Sequence changes in a minibinder against an IrrE N-terminal-like domain-containing protein

The target was an IrrE N-terminal-like domain-containing protein from Acidobacteriota.

Target sequence: MFSDPLVTKLADFVRSVGIGVEACSIDWKSRFPGLDIRQGAVLVDESRLLHPGNILHEAGHIAVHDPVRRCEPKFSPTKGEEMSALAWSYAAAMHLGLGAELVFYPGSFTGWATALVENFVEGRYLGVPLLQRYGMAVEPRLAAERGVQPFPHMLRWVR

Starting binder sequence: MVRVEFEEFEVIKDEEGRVTVIAKKGPLPESFLFQDEFIFKNIPDEEIDESIEEYVRELYEAYYD

Modelled complex:
Amino acid sequence: MFSDPLVTKLADFVRSVGIGVEACSIDWKSRFPGLDIRQGAVLVDESRLLHPGNILHEAGHIAVHDPVRRCEPKFSPTKGEEMSALAWSYAAAMHLGLGAELVFYPGSFTGWATALVENFVEGRYLGVPLLQRYGMAVEPRLAAERGVQPFPHMLRWVR
Amino acid sequence: MVRVEFEEFEVIKDEEGRVTVIAKKGPLPESFLFQDEFIFKNIPDEEIDESIEEYVRELYEAYYD
């Protein structure tokens, strides 16, 4: 389906957790170059894709999306969903043995990328409290008490 | 030090970029206290204020409502 091994690896992972990934042409203004979300799936136009890590970011949005808002005609995540999707994408990158800069690349997030990398590498996990509330992960200090592996390990990949 | 007040909580950002949330109604979840070490040294305060406010409000509501 995709020619780039990295794109294939990311798409295969996203599909393995139950999220659709569809190769298509994207000739409209989309969420990112070569990427969009439609009906719970990540749309990928490989010819226009600039930052493959954004596949994980879009998948993260789908994974944490409030089911009550599923029927809304426009995908419009809340700020909490934004932050939890960031944490989700980091966990996915770690699960795949990839670096944090895949998902927090230079120039992303209006300059937050360096802060996100530093915080996540140092164990200060923005968005993890919401993943925990959703039953998807457990922050490190509580993980031992619950007998589970701590974030960035995910107990569930989909809310 | 920057201090922002909301009805349910207060957000404090120190000069090192650490963010602390102080509950005005009931105790903070321990996971909030875990997050009070967010460091935003290289981001202007005005660019993170709205995002932090909305995030903290949503987090607070998720644990208390």
């Amino acid at each position: 389906m995709f020619s780039d091994p990295l794109v294939t690896k990311l798409a295969d992972f996203v599909r393995s957790v139950g999220i659709g990934v569809e190769a298509c042409s994207i000739d409209w203004k989309s969420r990112f170059p070569g990427l969009d979300i439609r009906q719970g799936a990540v749309l990928v136009d490989e010819s226009r894709l600039l930052h493959p890590g954004n596949i994980l970011h879009e998948a993260g949005h789908i994974a944490v999306h409030d089911p009550v808002r599923r029927c809304e005609p426009k995908f419009s995540p809340t700020k909490g969903e934004e932050m939890s999707a960031l944490a989700w994408s980091y966990a996915a990158a770690m699960h795949l043995g990839l670096g944090a800069e895949l998902v927090f690349y230079p120039g992303s997030f209006t300059g937050w990328a360096t802060a996100l990398v530093e915080n996540f590498v140092e164990g200060r996990y923005l968005g993890v409290p919401l993943l925990q509330r959703y039953g998807m992960a457990v922050e490190p200090r509580l993980a031992a008490e619950r007998g589970v592996q701590p974030f960035p390990h995910m107990l569930r990949w989909v809310r | 030090m920057v201090r922002v007040e909301f009805e349910e909580f207060e957000v404090i950002k120190d000069e090192e970029g650490r963010v602390t949330v102080i509950a005005k109604k009931g105790p903070l979840p321990e996971s909030f206290l875990f997050q009070d070490e967010f460091i935003f040294k290289n981001i202007p305060d005005e660019e993170i204020d709205e995002s932090i406010e909305e995030y903290v409000r949503e987090l607070y509501e998720a644990y208390y409502d």

All structures and binding outcomes described here were predicted computationally, and none was measured.

The first candidate, E30K+S51E+Y55F+Y63L, ranked worse than the starting binder, which remained the parent sequence. In the parent's first helix, the E30 backbone hydrogen-bonded to target R141. In its second, S51 lay against target K79 and W112, while Y55 and Y63 hydrogen-bonded to the target backbone at G127 and P129. Losing both tyrosine hydroxyls may have mattered, but the candidate could not be placed reliably on the target.

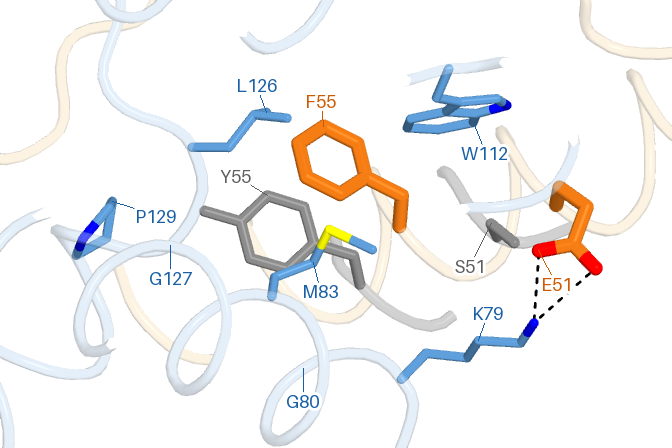
Y55F and S51E near target K79, W112 and G127, with old side chains gray, new ones orange and target residues blue. The close-ups each come from a single predicted structure, whose polar contacts are dashed; the description keeps to bonds found in a majority of the models.

E30Q+L33F+F40R+Y55F was predicted to be deleterious. Its binding mode was uncertain, leaving only the old contacts as clues. Binder F40, in the first helix, had rested on target W112, and a charged arginine may have been a poor substitute for that ring. The bond from binder Y55 to target G127 was also no longer possible.

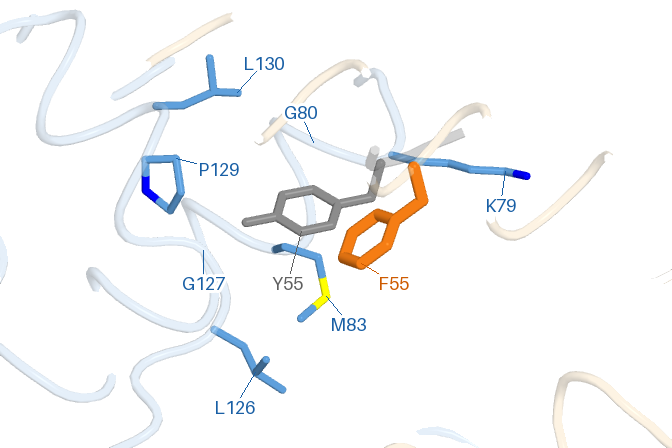
Y55F beside target M83, L126, G127 and L130.

With Q35N+Y55F, computed binding went down, again without a dependable model of the complex. Binder Q35, in the first helix, had touched target P129. Shortening it while removing the Y55 hydroxyl may have loosened two holds on the same stretch of the target.

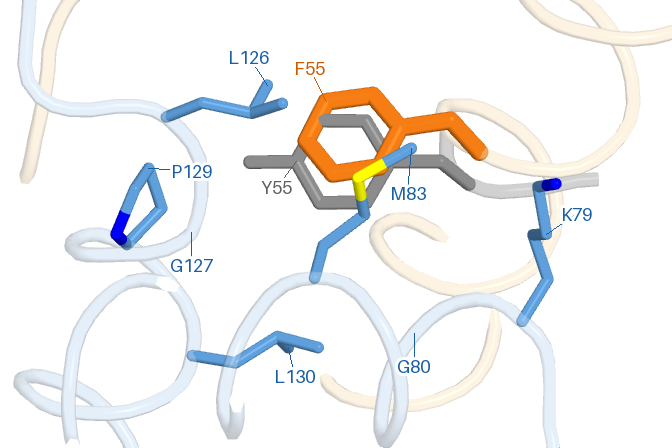
Y55F with target L126, G127 and P129 nearby.

A23S+F34D+D36V+N42V ranked better and became the parent sequence. In the first helix, F34 had only grazed target R141, whereas the negatively charged D34 formed a salt bridge with it. V42 added nonpolar contact with target W112 and A115, where N42 had held nothing steadily. Binder positions 23 and 36 had no stable partners before or after, so the other two changes were the likelier contributors.

The binder also shifted. Its S31 gained hydrogen bonds to target E139 and R141, and its Q35 gained one to the target G127 backbone, while the second helix gave up some packing.

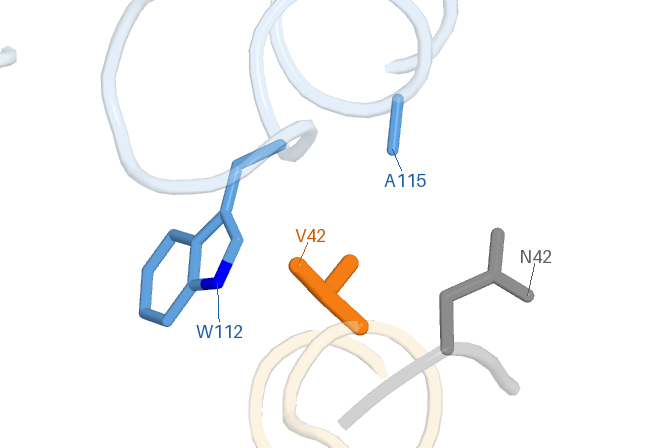
N42V beside target W112 and A115, with the old binder overlaid on the new pose.

S31D+I39N was predicted to be neutral and was not kept. In the first helix, D31 lost the serine's bonds to target E139 and R141. Polar N39 only brushed target K79 and M83, where I39 had nestled against M83, W112 and L126. New contacts elsewhere, including binder D34 with target R124, may have offset these losses.

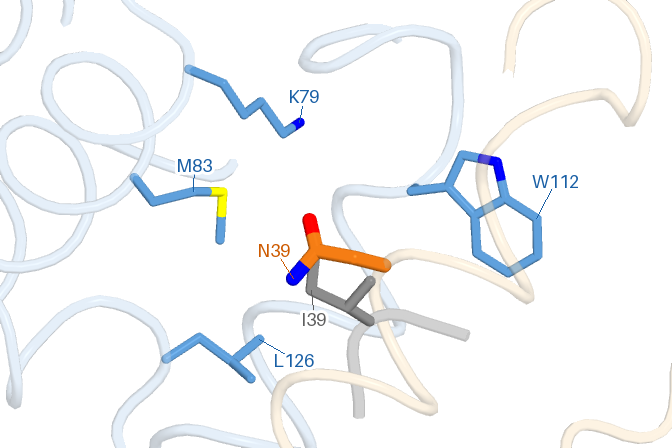
I39N among target K79, M83, W112 and L126.

Q35N+Y55F, applied to the current parent sequence, made predicted binding far stronger and was carried forward. N35 kept the glutamine's hydrogen bonds to the target backbone at Y125 and G127. F55 kept the tyrosine's packing against target K79, G80, M83 and L130, and added L126.

The same pair had ranked worse in the starting binder, where Y55 bonded to target G127. After the shift, binder position 35 made that bond instead. The hydroxyl had plausibly become dispensable, favoring a fully nonpolar ring, while the shorter amide may have held the target loop with less flexibility. Neither change was tested alone.

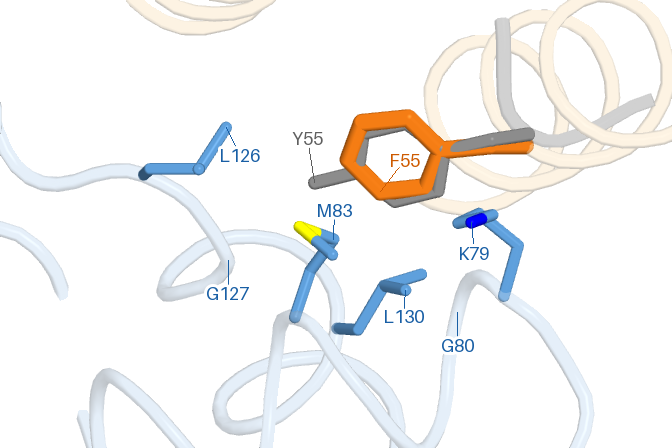
Y55F amid target K79, G80, M83, L126 and L130.

E58M+A62L ranked far worse and gave no trustworthy arrangement on the target. In the parent's second helix, E58 hydrogen-bonded to the target G80 backbone, and A62 sat against target P129 and R133. Methionine is a poor hydrogen-bond acceptor, and leucine may have been too bulky for the alanine's place.

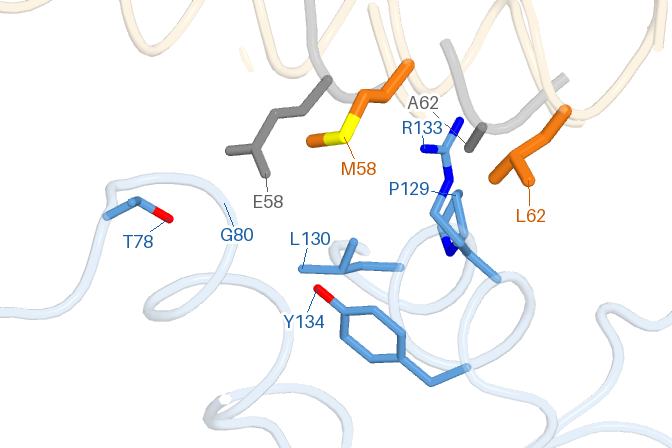
E58M and A62L near target G80, P129 and R133.

P29A+F55M was expected to hurt. Binder position 29, in a loop, made no lasting contact in either form. M55 still reached target K79 and M83 and added W112, but lost G80, L126 and L130. A flexible chain probably filled this patch less well than a flat ring.

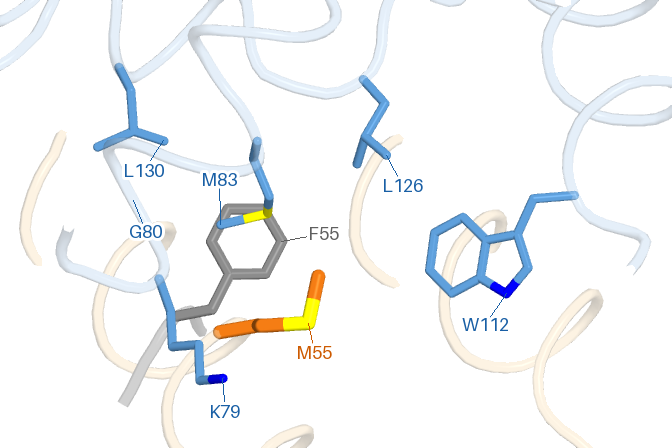
F55M with target K79, M83, W112, L126 and L130.

Computed binding fell sharply with I52L+F55M+E58N+L59I, all in the second helix. L52 retained contact with target K79, and I59 added target L130 to P129. However, M55 lost target L126, and N58 touched target R133 instead of bonding to G80. Binder I39 and I43 also left target W112, suggesting that the disturbance spread beyond the altered helix.

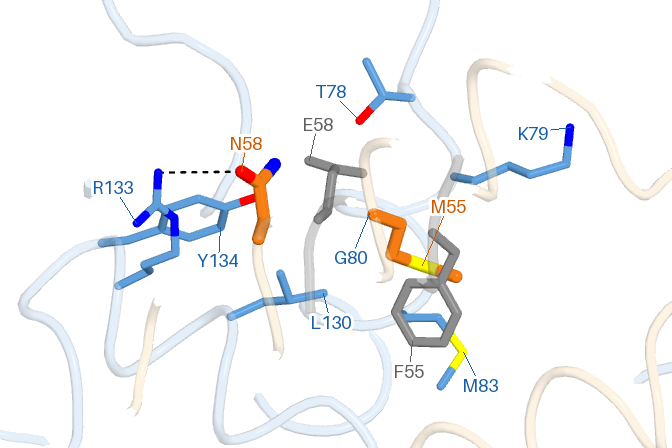
F55M and E58N near target G80, M83, L130 and R133.

N35Q+I52L+E61I+A62G was predicted to be strongly deleterious, and its placement was unresolved. Isoleucine could not replace the salt bridge from binder E61 to target R133. Glycine removed the A62 methyl group from beside target P129 and R133, and tends to destabilize helices. Glutamine had made the same backbone bonds as N35 earlier, so those bonds offered no explanation.

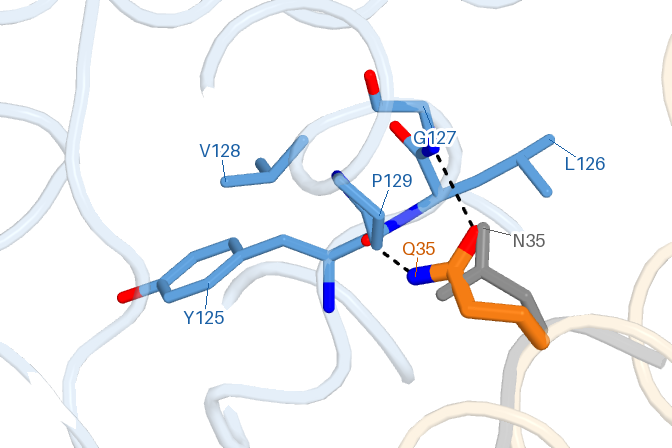
N35Q alongside target Y125, L126, G127 and P129.

For V42T+F55I+E58I+Y63F, predicted binding was much weaker. T42 still met target W112, but I55 kept only target K79 and M83 from the ring's patch. I58 lost the hydrogen bond to target G80, and F63 lost the one to target E139. Reduced packing and missing polar contacts probably both contributed.

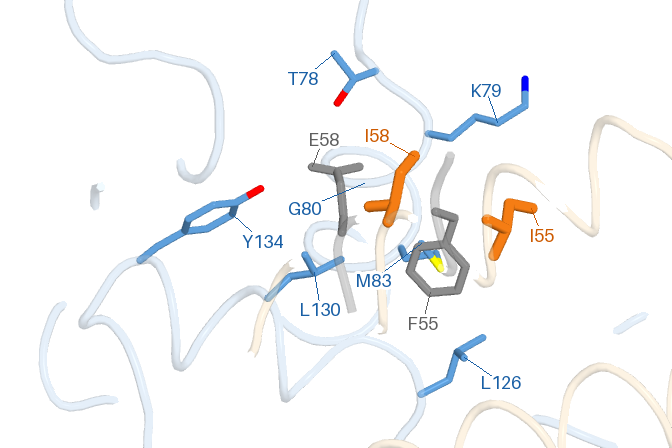
F55I and E58I with target K79, G80, M83 and L130.

N35W+Y63F ranked far below the parent sequence. The tryptophan spread over target R124, Y125, L126 and P129 but made neither of the asparagine's backbone bonds, and F63 again lost target E139. Extra bulk apparently could not make up for well-placed hydrogen bonds.

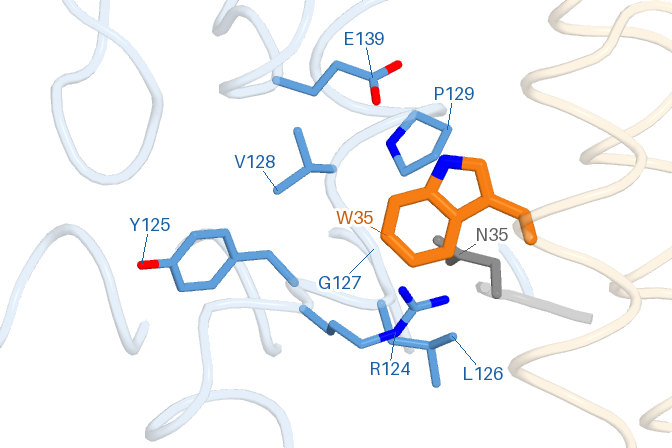
N35W beside target R124, Y125, L126, G127 and P129.

E30N+E58N was expected to hurt badly, and no reliable complex emerged. The changes neutralized two binder carboxylates: E30, which formed a salt bridge with target R141, and E58, which bonded to target G80. The shorter amides may have lacked the charge or reach for these roles.

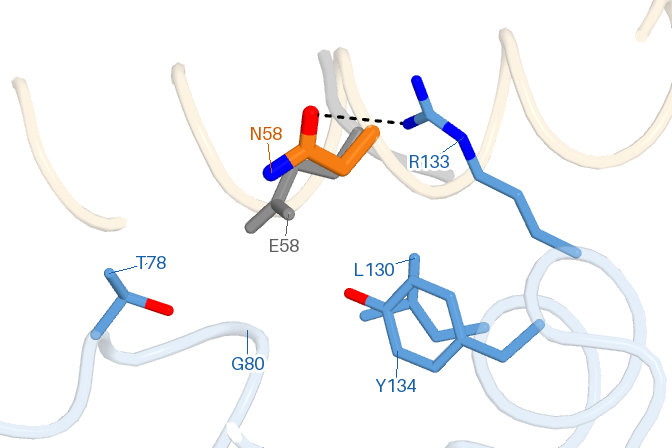
E58N near target T78, G80 and R133.

E30D+E58K also sent computed binding far down, leaving the binder's position in doubt. D30 preserved the charge that had paired with target R141, but on a shorter side chain. K58 reversed the charge near target G80 and could not accept a hydrogen bond through its side chain. Either could have been responsible.

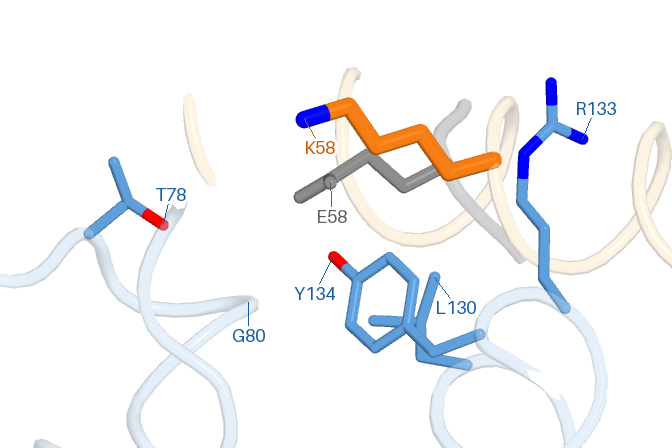
E58K with target T78, G80, L130 and R133.

F38A+L59T weakened predicted binding. In the first helix, F38 had covered target A115, L116, N119 and L126, while the small alanine reached only N119 and L126. T59 kept the leucine's contact with target P129 but was more polar. Together they probably buried less hydrophobic surface.

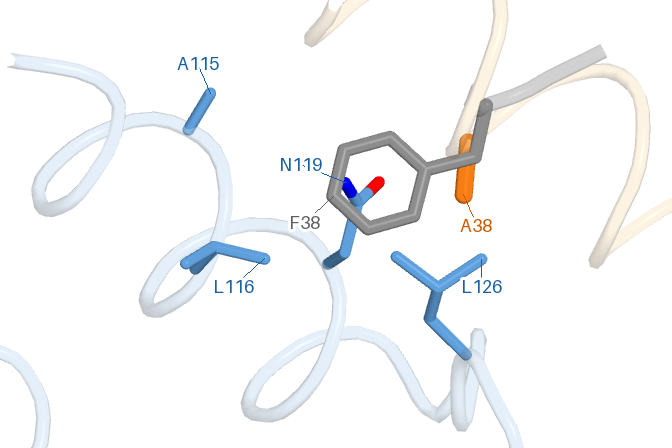
F38A facing target A115, L116, N119 and L126.

A62Y+Y63K, near the end of the second helix, ranked much worse. Y62 added a hydrogen bond to target Q132, and K63 formed a salt bridge with target E139 but gave up the tyrosine's packing against P129. Meanwhile, binder S31 and N35 lost their bonds to target E139 and Y125, respectively. The local gains may have come at the expense of the first helix's fit.

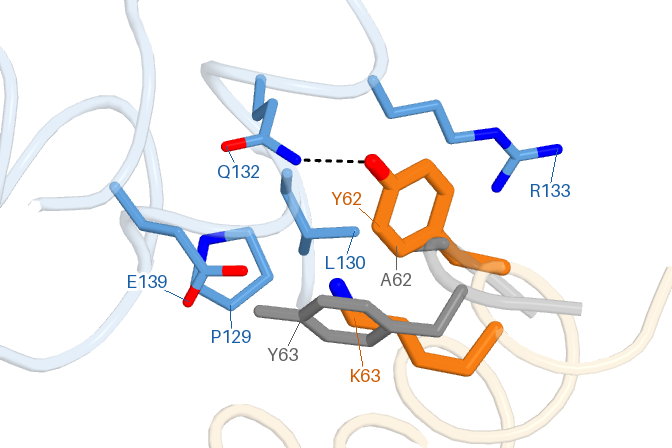
A62Y and Y63K beside target P129, Q132, R133 and E139.

I22K+Y64F was predicted to be beneficial and was kept. Neither binder position 22, in the third strand, nor 64, in the second helix, touched the target consistently before or after, so the contacts did not explain the gain.

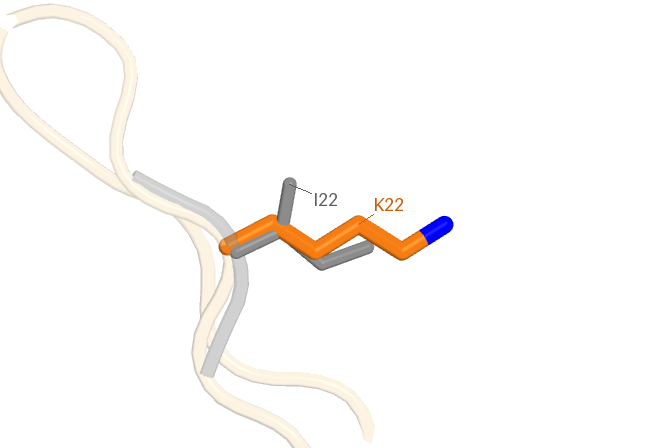
I22K, with no target residue close enough to be drawn.

This candidate was the best overall and ranked far better than the starting binder. It carried I22K+A23S+F34D+Q35N+D36V+N42V+Y55F+Y64F, and its interface was predicted with confidence.

Final binder sequence: MVRVEFEEFEVIKDEEGRVTVKSKKGPLPESFLDNVEFIFKVIPDEEIDESIEEFVRELYEAYFD

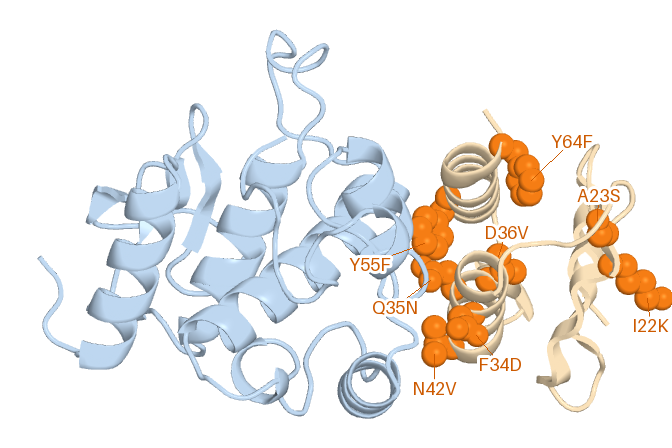
The final complex, with the target pale blue, the binder pale orange and side chains that differ from the start as orange spheres.

Against this target, the predictions favored a hydrophobic center presented by two helices. Binder position 55 did best as phenylalanine against target M83, L126 and L130, and position 38 as a large ring over target A115, L116 and L126. Aliphatic side chains at binder positions 39, 42 and 43 covered target W112, while binder L59 and a small A62 met target P129.

Around that center, they favored specific polar partners: a short amide at binder 35 for the target Y125 and G127 backbone, acids at binder 30 and 34 for target R141, and another at binder 61 for target R133. Hydroxyls on binder S31 and Y63 served target E139, although S31 and I39 could be replaced together without a clear cost. Binder E58 also seemed worth keeping, since every candidate that replaced it ranked far worse, though it was not among the final model's main contacts.

The predictions disfavored candidates that removed the ring at binder 38, 55 or 63, enlarged 35 or 62, or stripped the interface's acids. Because changes always came in groups, each preference remained an inference, and one that could depend on how the binder sat on the target.